Student: The target is Glc operon protein GlcG from Gammaproteobacteria: MHSRPSLDAQEITALLDAALAEAGRNEWLVSIAVVDDGGHLLAFRRLPGATPSSAQIAIDKARSAALTRRPTRFFADMLSTGQPGAAFLHNVMPMPGGLPLLHEGQCLGGIAASGVRADFDEQIATAGIAALALTEQRHN

The starting binder is a nanobody: QLQLVESGGGLVQAGGSMRLSCAASGSIFLDFMGWHRQAPGKQRELVAAIIDRGTYYDDSVKGRFTISRDNTKNTVYLQMNSLKVEDTAVYYCARTKTMLRAATYWGQGTQVTVSS

A model of the two together, with the target as the first chain:
């Protein structure tokens, strides 16, 4: 039997809200998804005006990042460097915009955005993570 | 033992450029790496962060500063362009794990002074 950390409700809310704020300040209309370490949905928002296809794509990016413990960009890079098998990997979305949520070597889930350029999608996901990573601790 | 060593700070004229480096003693792959700054009498603030290739910038530096990394050297860089007097601060490299209650590892800081 193993004990492992998981995201709590405050953390899930902070991730989603920070990603939404980054999208909002850039006027980007996107879907944002947060999933657990099994790739199951914890939180979701499609901004009004974001394309309907962005909804499932964001979920798939977040799931891919959580299950593989890698940014979805890793698999996009495989495609661009002559490894087309990346397109056929099970539970992989080879499009940038998904990031794993890591804590001391353990995966707690994934976050992703979809609906604008892939590098902007990744920027949104990074802003979500930054909200949790801004906790400053004193060194004694 | 994880250690972070900043370098590249100093005195620069307003409008100038400067590149900060942060060398880590261990692998930084998939870590949340960031640059923070603390001006006299102010709280330390996040300036820029990077996870893999995803980047984040505070509004005050967006378009002027660029964070990047070299995983083969376990080094993170902050390229600072169009520097302003208000950018004067001690700049700290930080490595943090994501999530609340995560330990943050800090470098010792490097002074950046922008003169008019």
């Amino acid at each position: 039997m193993h004990s492992r950390p998981s995201l709590d409700a405050q953390e899930i809310t902070a991730l989603l809200d920070a990603a939404l704020a980054e999208a909002g300040r850039n006027e980007w209309l996107v879907s944002i998804a947060v999933v657990d370490d099994g790739g199951h949905l914890l939180a979701f928002r499609r901004l009004p005006g974001a394309t309907p296809s962005s909804a499932q794509i964001a979920i798939d990016k977040a799931r891919s990042a959580a299950l593989t413990r890698r940014p979805t960009r890793f698999f996009a890079d495989m495609l661009s460097t002559g490894q087309p098998g990346a397109a056929f990997l099970h539970n992989v979305m080879p499009m940038p915009g998904g990031l794993p949520l890591l804590h001391e070597g353990q995966c707690l889930g994934g976050i992703a955005a979809s609906g604008v350029r892939a590098d902007f999608d990744e920027q949104i996901a990074t802003a979500g993570i930054a909200a949790l990573a801004l906790t400053e601790q004193r060194h004694n | 033992q994880l250690q972070l060593v900043e370098s590249g700070g100093g005195l620069v004229q307003a409008g100038g450029s400067m590149r900060l480096s942060c060398a880590a003693s261990g692998s930084i792959f998939l870590d949340f790496m960031g640059w923070h700054r603390q001006a006299p009498g102010k709280q330390r603030e996040l300036v820029a962060a990077i996870i893999d290739r995803g980047t984040y910038y505070d509004d005050s530096v967006k378009g002027r500063f660029t964070i990047s990394r070299d995983n083969t050297k376990n080094t993170v860089y902050l390229q600072m362009n169009s520097l302003k007097v208000e950018d004067t601060a001690v700049y700290y490299c930080a490595r943090t794990k994501t999530m609340l209650r995560a330990a943050t590892y800090w470098g010792q800081g490097t002074q950046v002074t922008v003169s008019s």

Where do they meet?

Tutor: The structures are computed, and effects on binding are judged by a model rather than measured. Numbering runs sequentially along each chain, not by an antibody scheme. The binder's CDR1 and CDR2 loops lie against a target helix carrying Ala127, Ile129 and Ala130, and reach over to target Pro71. CDR3 meets a target strand containing Leu101, Leu102 and His103, with target Glu11 nearby.

Student: What does L100V/A103R do in CDR3?

Tutor: The pair is predicted to improve binding and becomes the current lead. Binder Leu100 rests against target Glu11, whereas Val100 sits among target Leu7, Leu101, Leu108 and Leu132, its backbone hydrogen-bonding to target Leu102 and His103. Binder Ala103 only grazes target Gln137, and Arg103 has no lasting contact. The hydrophobic surroundings plausibly suit valine, but neither replacement is tested alone.

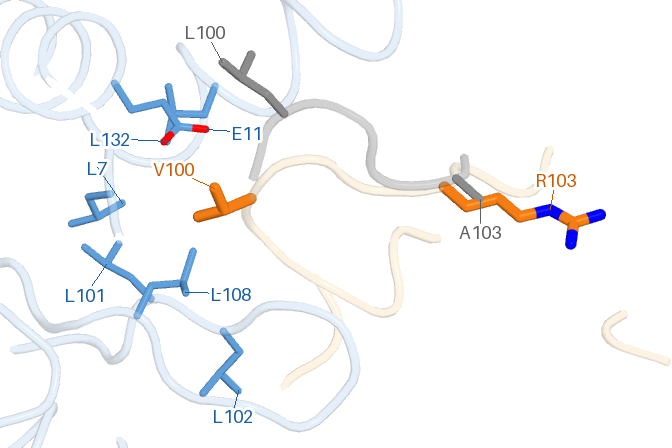
L100V/A103R near target Glu11, Leu101 and Leu102, with the old binder laid onto the new pose, old side chains gray, new ones orange and target residues blue. Each close-up shows one of several predicted models, with close polar atoms joined by dashes; some don't hold up in repeat predictions, and the text doesn't count them.

Student: What about R101A, next door?

Tutor: It is predicted to impair binding severely. Binder Arg101 forms a salt bridge with target Glu11 and a hydrogen bond to the backbone of target Ser6. Alanine's methyl group can supply neither, which may be why no reliable pose emerges. The lead stands.

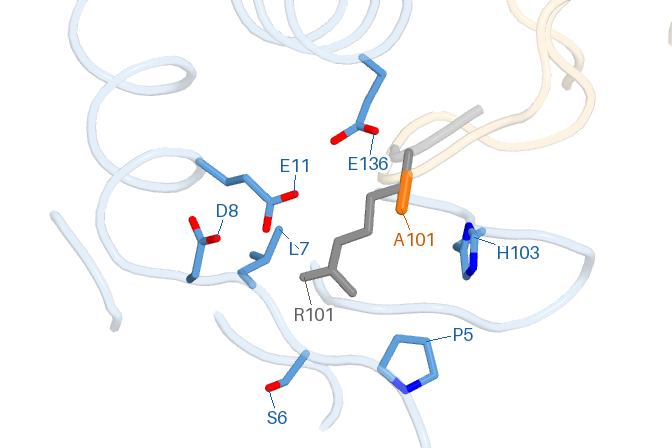
R101A beside target Ser6, Asp8 and Glu11.

Student: And D52F in CDR2?

Tutor: That variant is far less likely to bind, by the model, and is dropped. Binder Asp52 touches target Pro71 and lies near the like charge of target Glu122. Removing that repulsion looks attractive, yet the phenylalanine variant cannot be placed with confidence. The ring may be too bulky here.

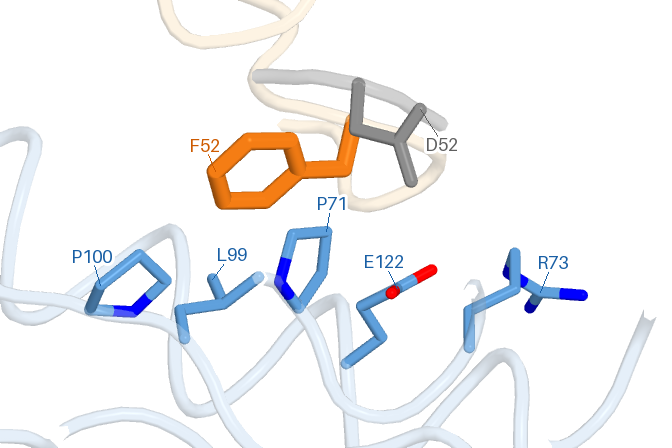
D52F with target Pro71, Arg73 and Glu122.

Student: How does Y56H/M99T fare, changing CDR2 and CDR3 together?

Tutor: It is predicted to be very harmful, so the lead stays. Binder Tyr56 contacts target Ala127, while Met99 lies against target Leu102 and Ile129 and pairs backbones with that leucine. Both new side chains are smaller and polar, but there is no dependable pose, and the blame cannot be divided.

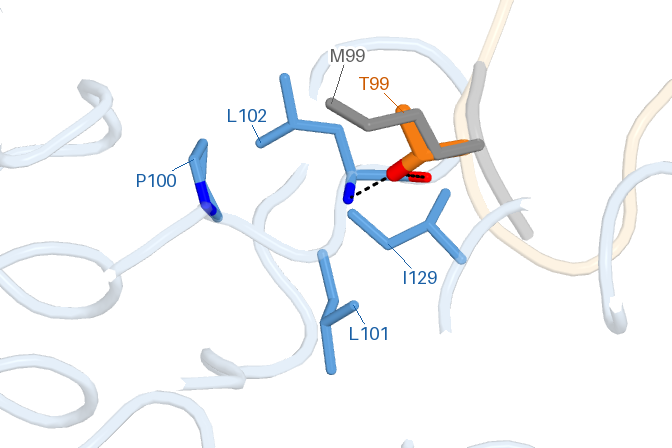
M99T near target Pro100, Leu102 and Ile129.

Student: What if the step is Y56P alone?

Tutor: This replacement is predicted to be helpful and joins the current lead. Where tyrosine touches target Ala127, proline meets Gln123 and Thr126 as well. The backbones of binder Arg53 and Gly54 gain hydrogen bonds to target Glu122, although binder Asp59 loses its packing against target Arg25. Proline's rigid ring may shape CDR2 to fit the helix.

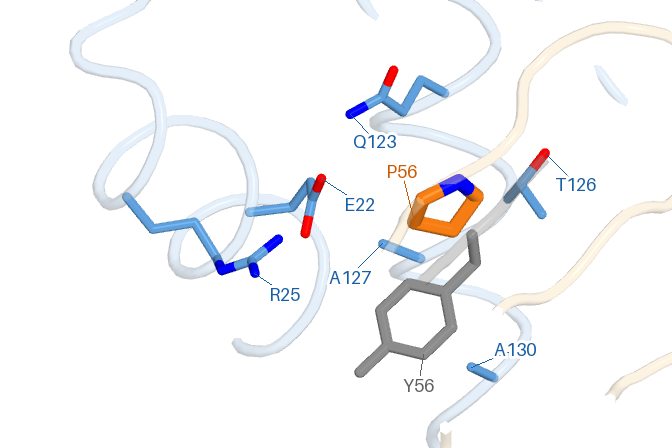
Y56P alongside target Gln123, Thr126 and Ala127.

Student: Back in CDR3, what happens with R101Y?

Tutor: Predicted binding falls sharply, and arginine stays. Binder Arg101 links to target Glu11 and the Ser6 backbone, while the variant has no convincing pose. Tyrosine is large and can donate a hydrogen bond, so the missing ingredient may be positive charge or flexible reach.

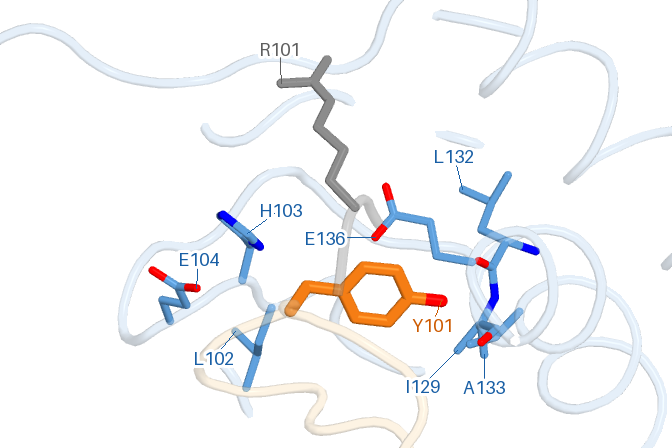
R101Y laid onto the earlier design's pose, near target His103, Leu132 and Glu136.

Student: And T104S, further along that loop?

Tutor: It is predicted to impair binding greatly and is set aside. Binder Thr104 hydrogen-bonds to the backbone of target Ala133. Serine keeps the hydroxyl, yet the model cannot settle on a complex. That contact alone doesn't explain so large an effect.

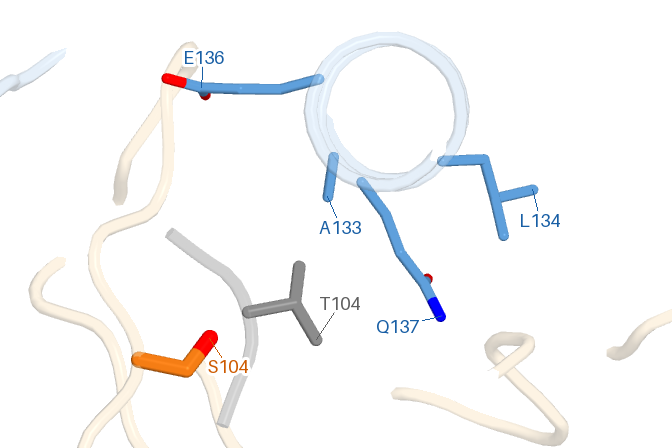
T104S beside target Ala133, Glu136 and Gln137.

Student: What does F32L do in CDR1?

Tutor: It makes the design far more likely to bind, by the model, and is carried forward. Binder Phe32 spreads over target Ile129, Ala130, Ala133 and Leu134, while Leu32 touches just Ala130. Elsewhere, binder Met99 gains contact with target Pro100, and the Arg101 backbone bonds to target His103. A smaller hydrophobic side chain on the helix may let CDR3 sit better along the strand.

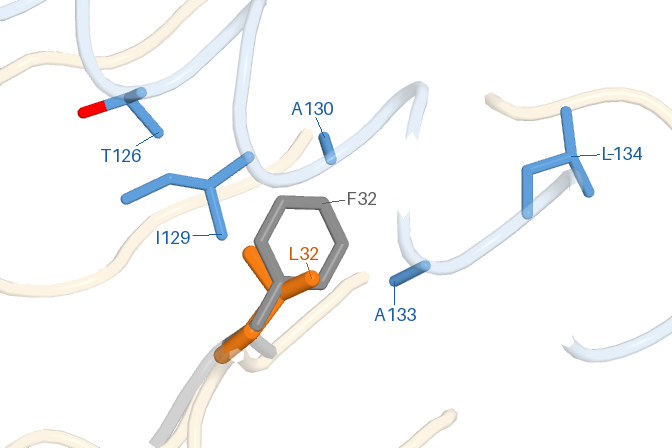
F32L facing target Ile129, Ala130, Ala133 and Leu134.

Student: How about R53W in CDR2?

Tutor: The model predicts serious harm, so the lead is unchanged. Binder Arg53 lies against target Arg73 despite their like charges, and forms a salt bridge with target Asp77. Tryptophan cannot make that bridge and instead meets target Glu22, Gln123, Thr126 and Ala127 in a shifted pose. Binder Leu30 also leaves target Pro71, suggesting that the arginine helps position the binder.

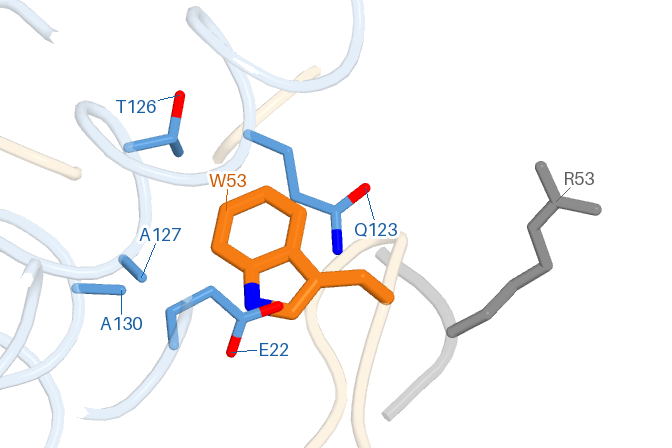
R53W near target Glu22, Gln123 and Thr126, with the old binder laid onto the new pose.

Student: What comes of T98F/R101Q in CDR3?

Tutor: Together they are predicted to impair binding heavily, and neither is kept. Binder Thr98 touches target His103, while Phe98 reaches target Leu102 and Ile129. But the binder moves, Gln101 holds none of arginine's contacts, and Met99 loses its backbone pairing with target Leu102. Losing the charge fits the earlier steps, though phenylalanine may contribute.

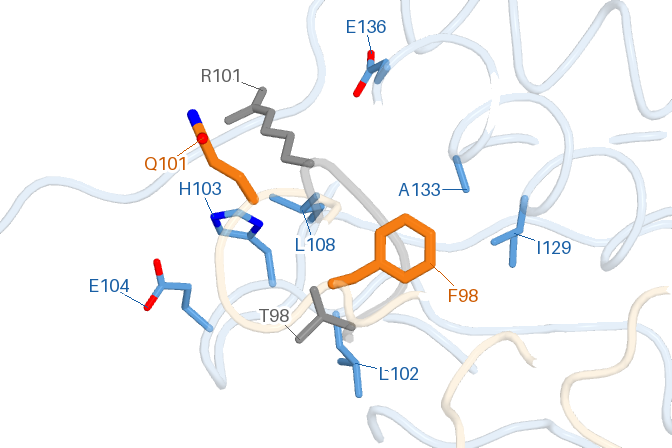
T98F/R101Q with target Leu102, His103 and Ile129.

Student: And V100W?

Tutor: The variant is less likely to bind, by the model, so valine remains. Binder Val100 nestles against target Leu101 and Leu132. Tryptophan instead reaches target Pro5, Glu11, His103 and Leu108 and hydrogen-bonds to Glu11, while binder Arg101 loses its bonds to target Glu11 and Ser6. The large ring appears to displace its neighbor.

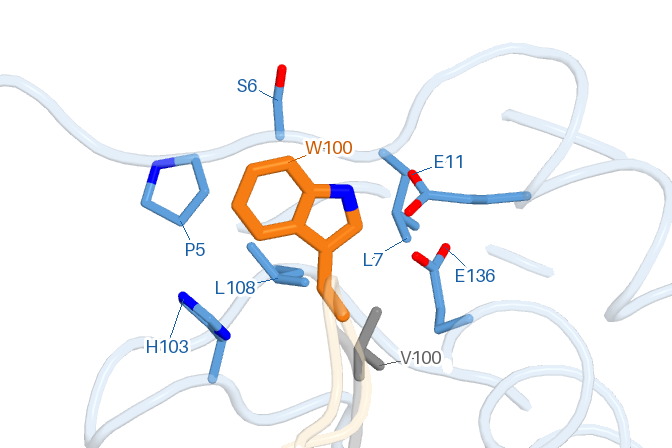
V100W among target Pro5, Glu11, His103 and Leu108.

Student: What about L30G/R101Y, spanning CDR1 and CDR3?

Tutor: This step is predicted to be very harmful and is discarded. It removes the leucine that touches target Pro71 and the arginine that pairs with target Glu11, leaving no trustworthy pose. Since R101Y alone fares badly in an earlier lead, this says little about glycine.

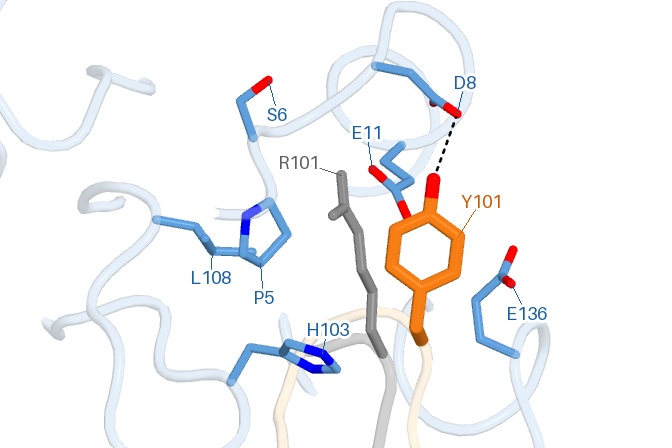
R101Y near target Ser6, Glu11 and His103.

Student: What does M99G do in CDR3?

Tutor: It is predicted to be harmless, with about the same binding, and the lead keeps methionine. Binder Met99 covers target Pro100, Leu102 and Ile129, whereas glycine only brushes the surface. Binder Thr98 picks up packing against target Leu102 and a hydrogen bond to its backbone, which may compensate.

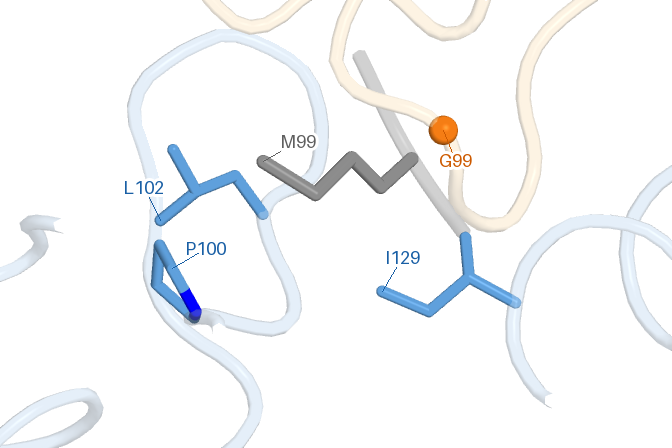
M99G beside target Pro100, Leu102 and Ile129.

Student: How does I51P fare in CDR2?

Tutor: Binding becomes far less likely, by the model, and isoleucine is retained. Binder Ile51 rests on target Thr126 and Ile129, while the variant's placement is uncertain. Proline has less reach and no backbone NH, so it may both lose packing and distort the loop.

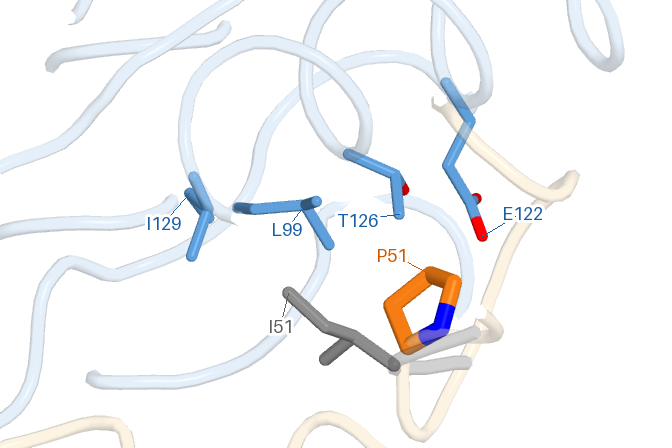
I51P laid onto the earlier design's pose, near target Leu99, Thr126 and Ile129.

Student: And T55P in the same loop?

Tutor: It is predicted to impair binding severely and is not adopted. Binder Thr55 hardly contacts target Gln123, so lost packing doesn't explain the lack of a reliable pose. Proline here may force an unsuitable backbone shape beside binder Gly54 and Pro56, which both contact the helix.

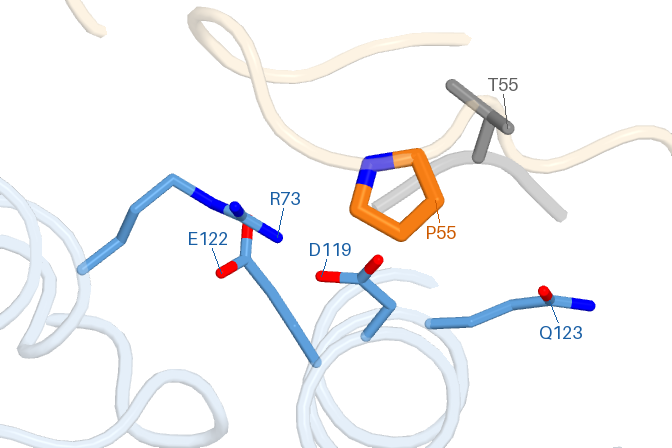
T55P with target Asp119, Glu122 and Gln123.

Student: Which design ranks best overall?

Tutor: The one carrying F32L/Y56P/L100V/A103R, which has a confidently modelled interface and is predicted to bind far better than the start: QLQLVESGGGLVQAGGSMRLSCAASGSIFLDLMGWHRQAPGKQRELVAAIIDRGTPYDDSVKGRFTISRDNTKNTVYLQMNSLKVEDTAVYYCARTKTMVRARTYWGQGTQVTVSS

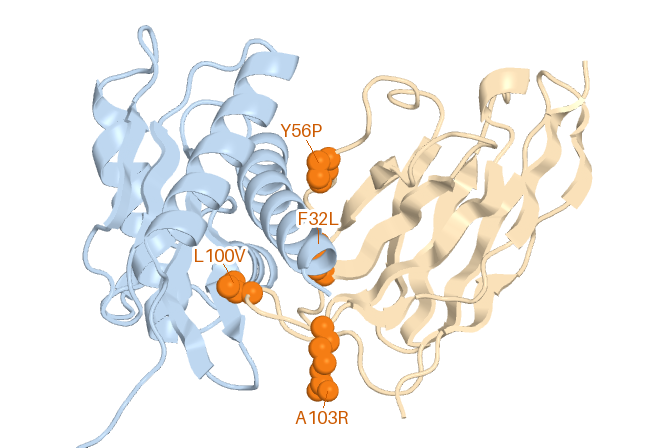
The whole final complex, with the target pale blue, the binder pale orange and side chains that differ from the start as orange spheres.

Student: So what does this target want from a binder?

Tutor: The predictions favor a CDR3 that pairs its backbone with target Leu102, sets a compact hydrophobic residue such as Val100 against target Leu101 and Leu132, and offers Arg101 to target Glu11 and Ser6. The binder's Met99 side chain seems dispensable, and its Arg103 has no demonstrated role.

Along the target helix, they favor leucine over phenylalanine at binder position 32, hydrophobic Ile51 and rigid Pro56, with binder Arg53 reaching target Asp77 nearby.

In the binder, they argue against losing the positive charge at 101, placing bulky aromatics at 52, 53 or 100, putting proline at 51 or 55, and trimming Thr104 to serine.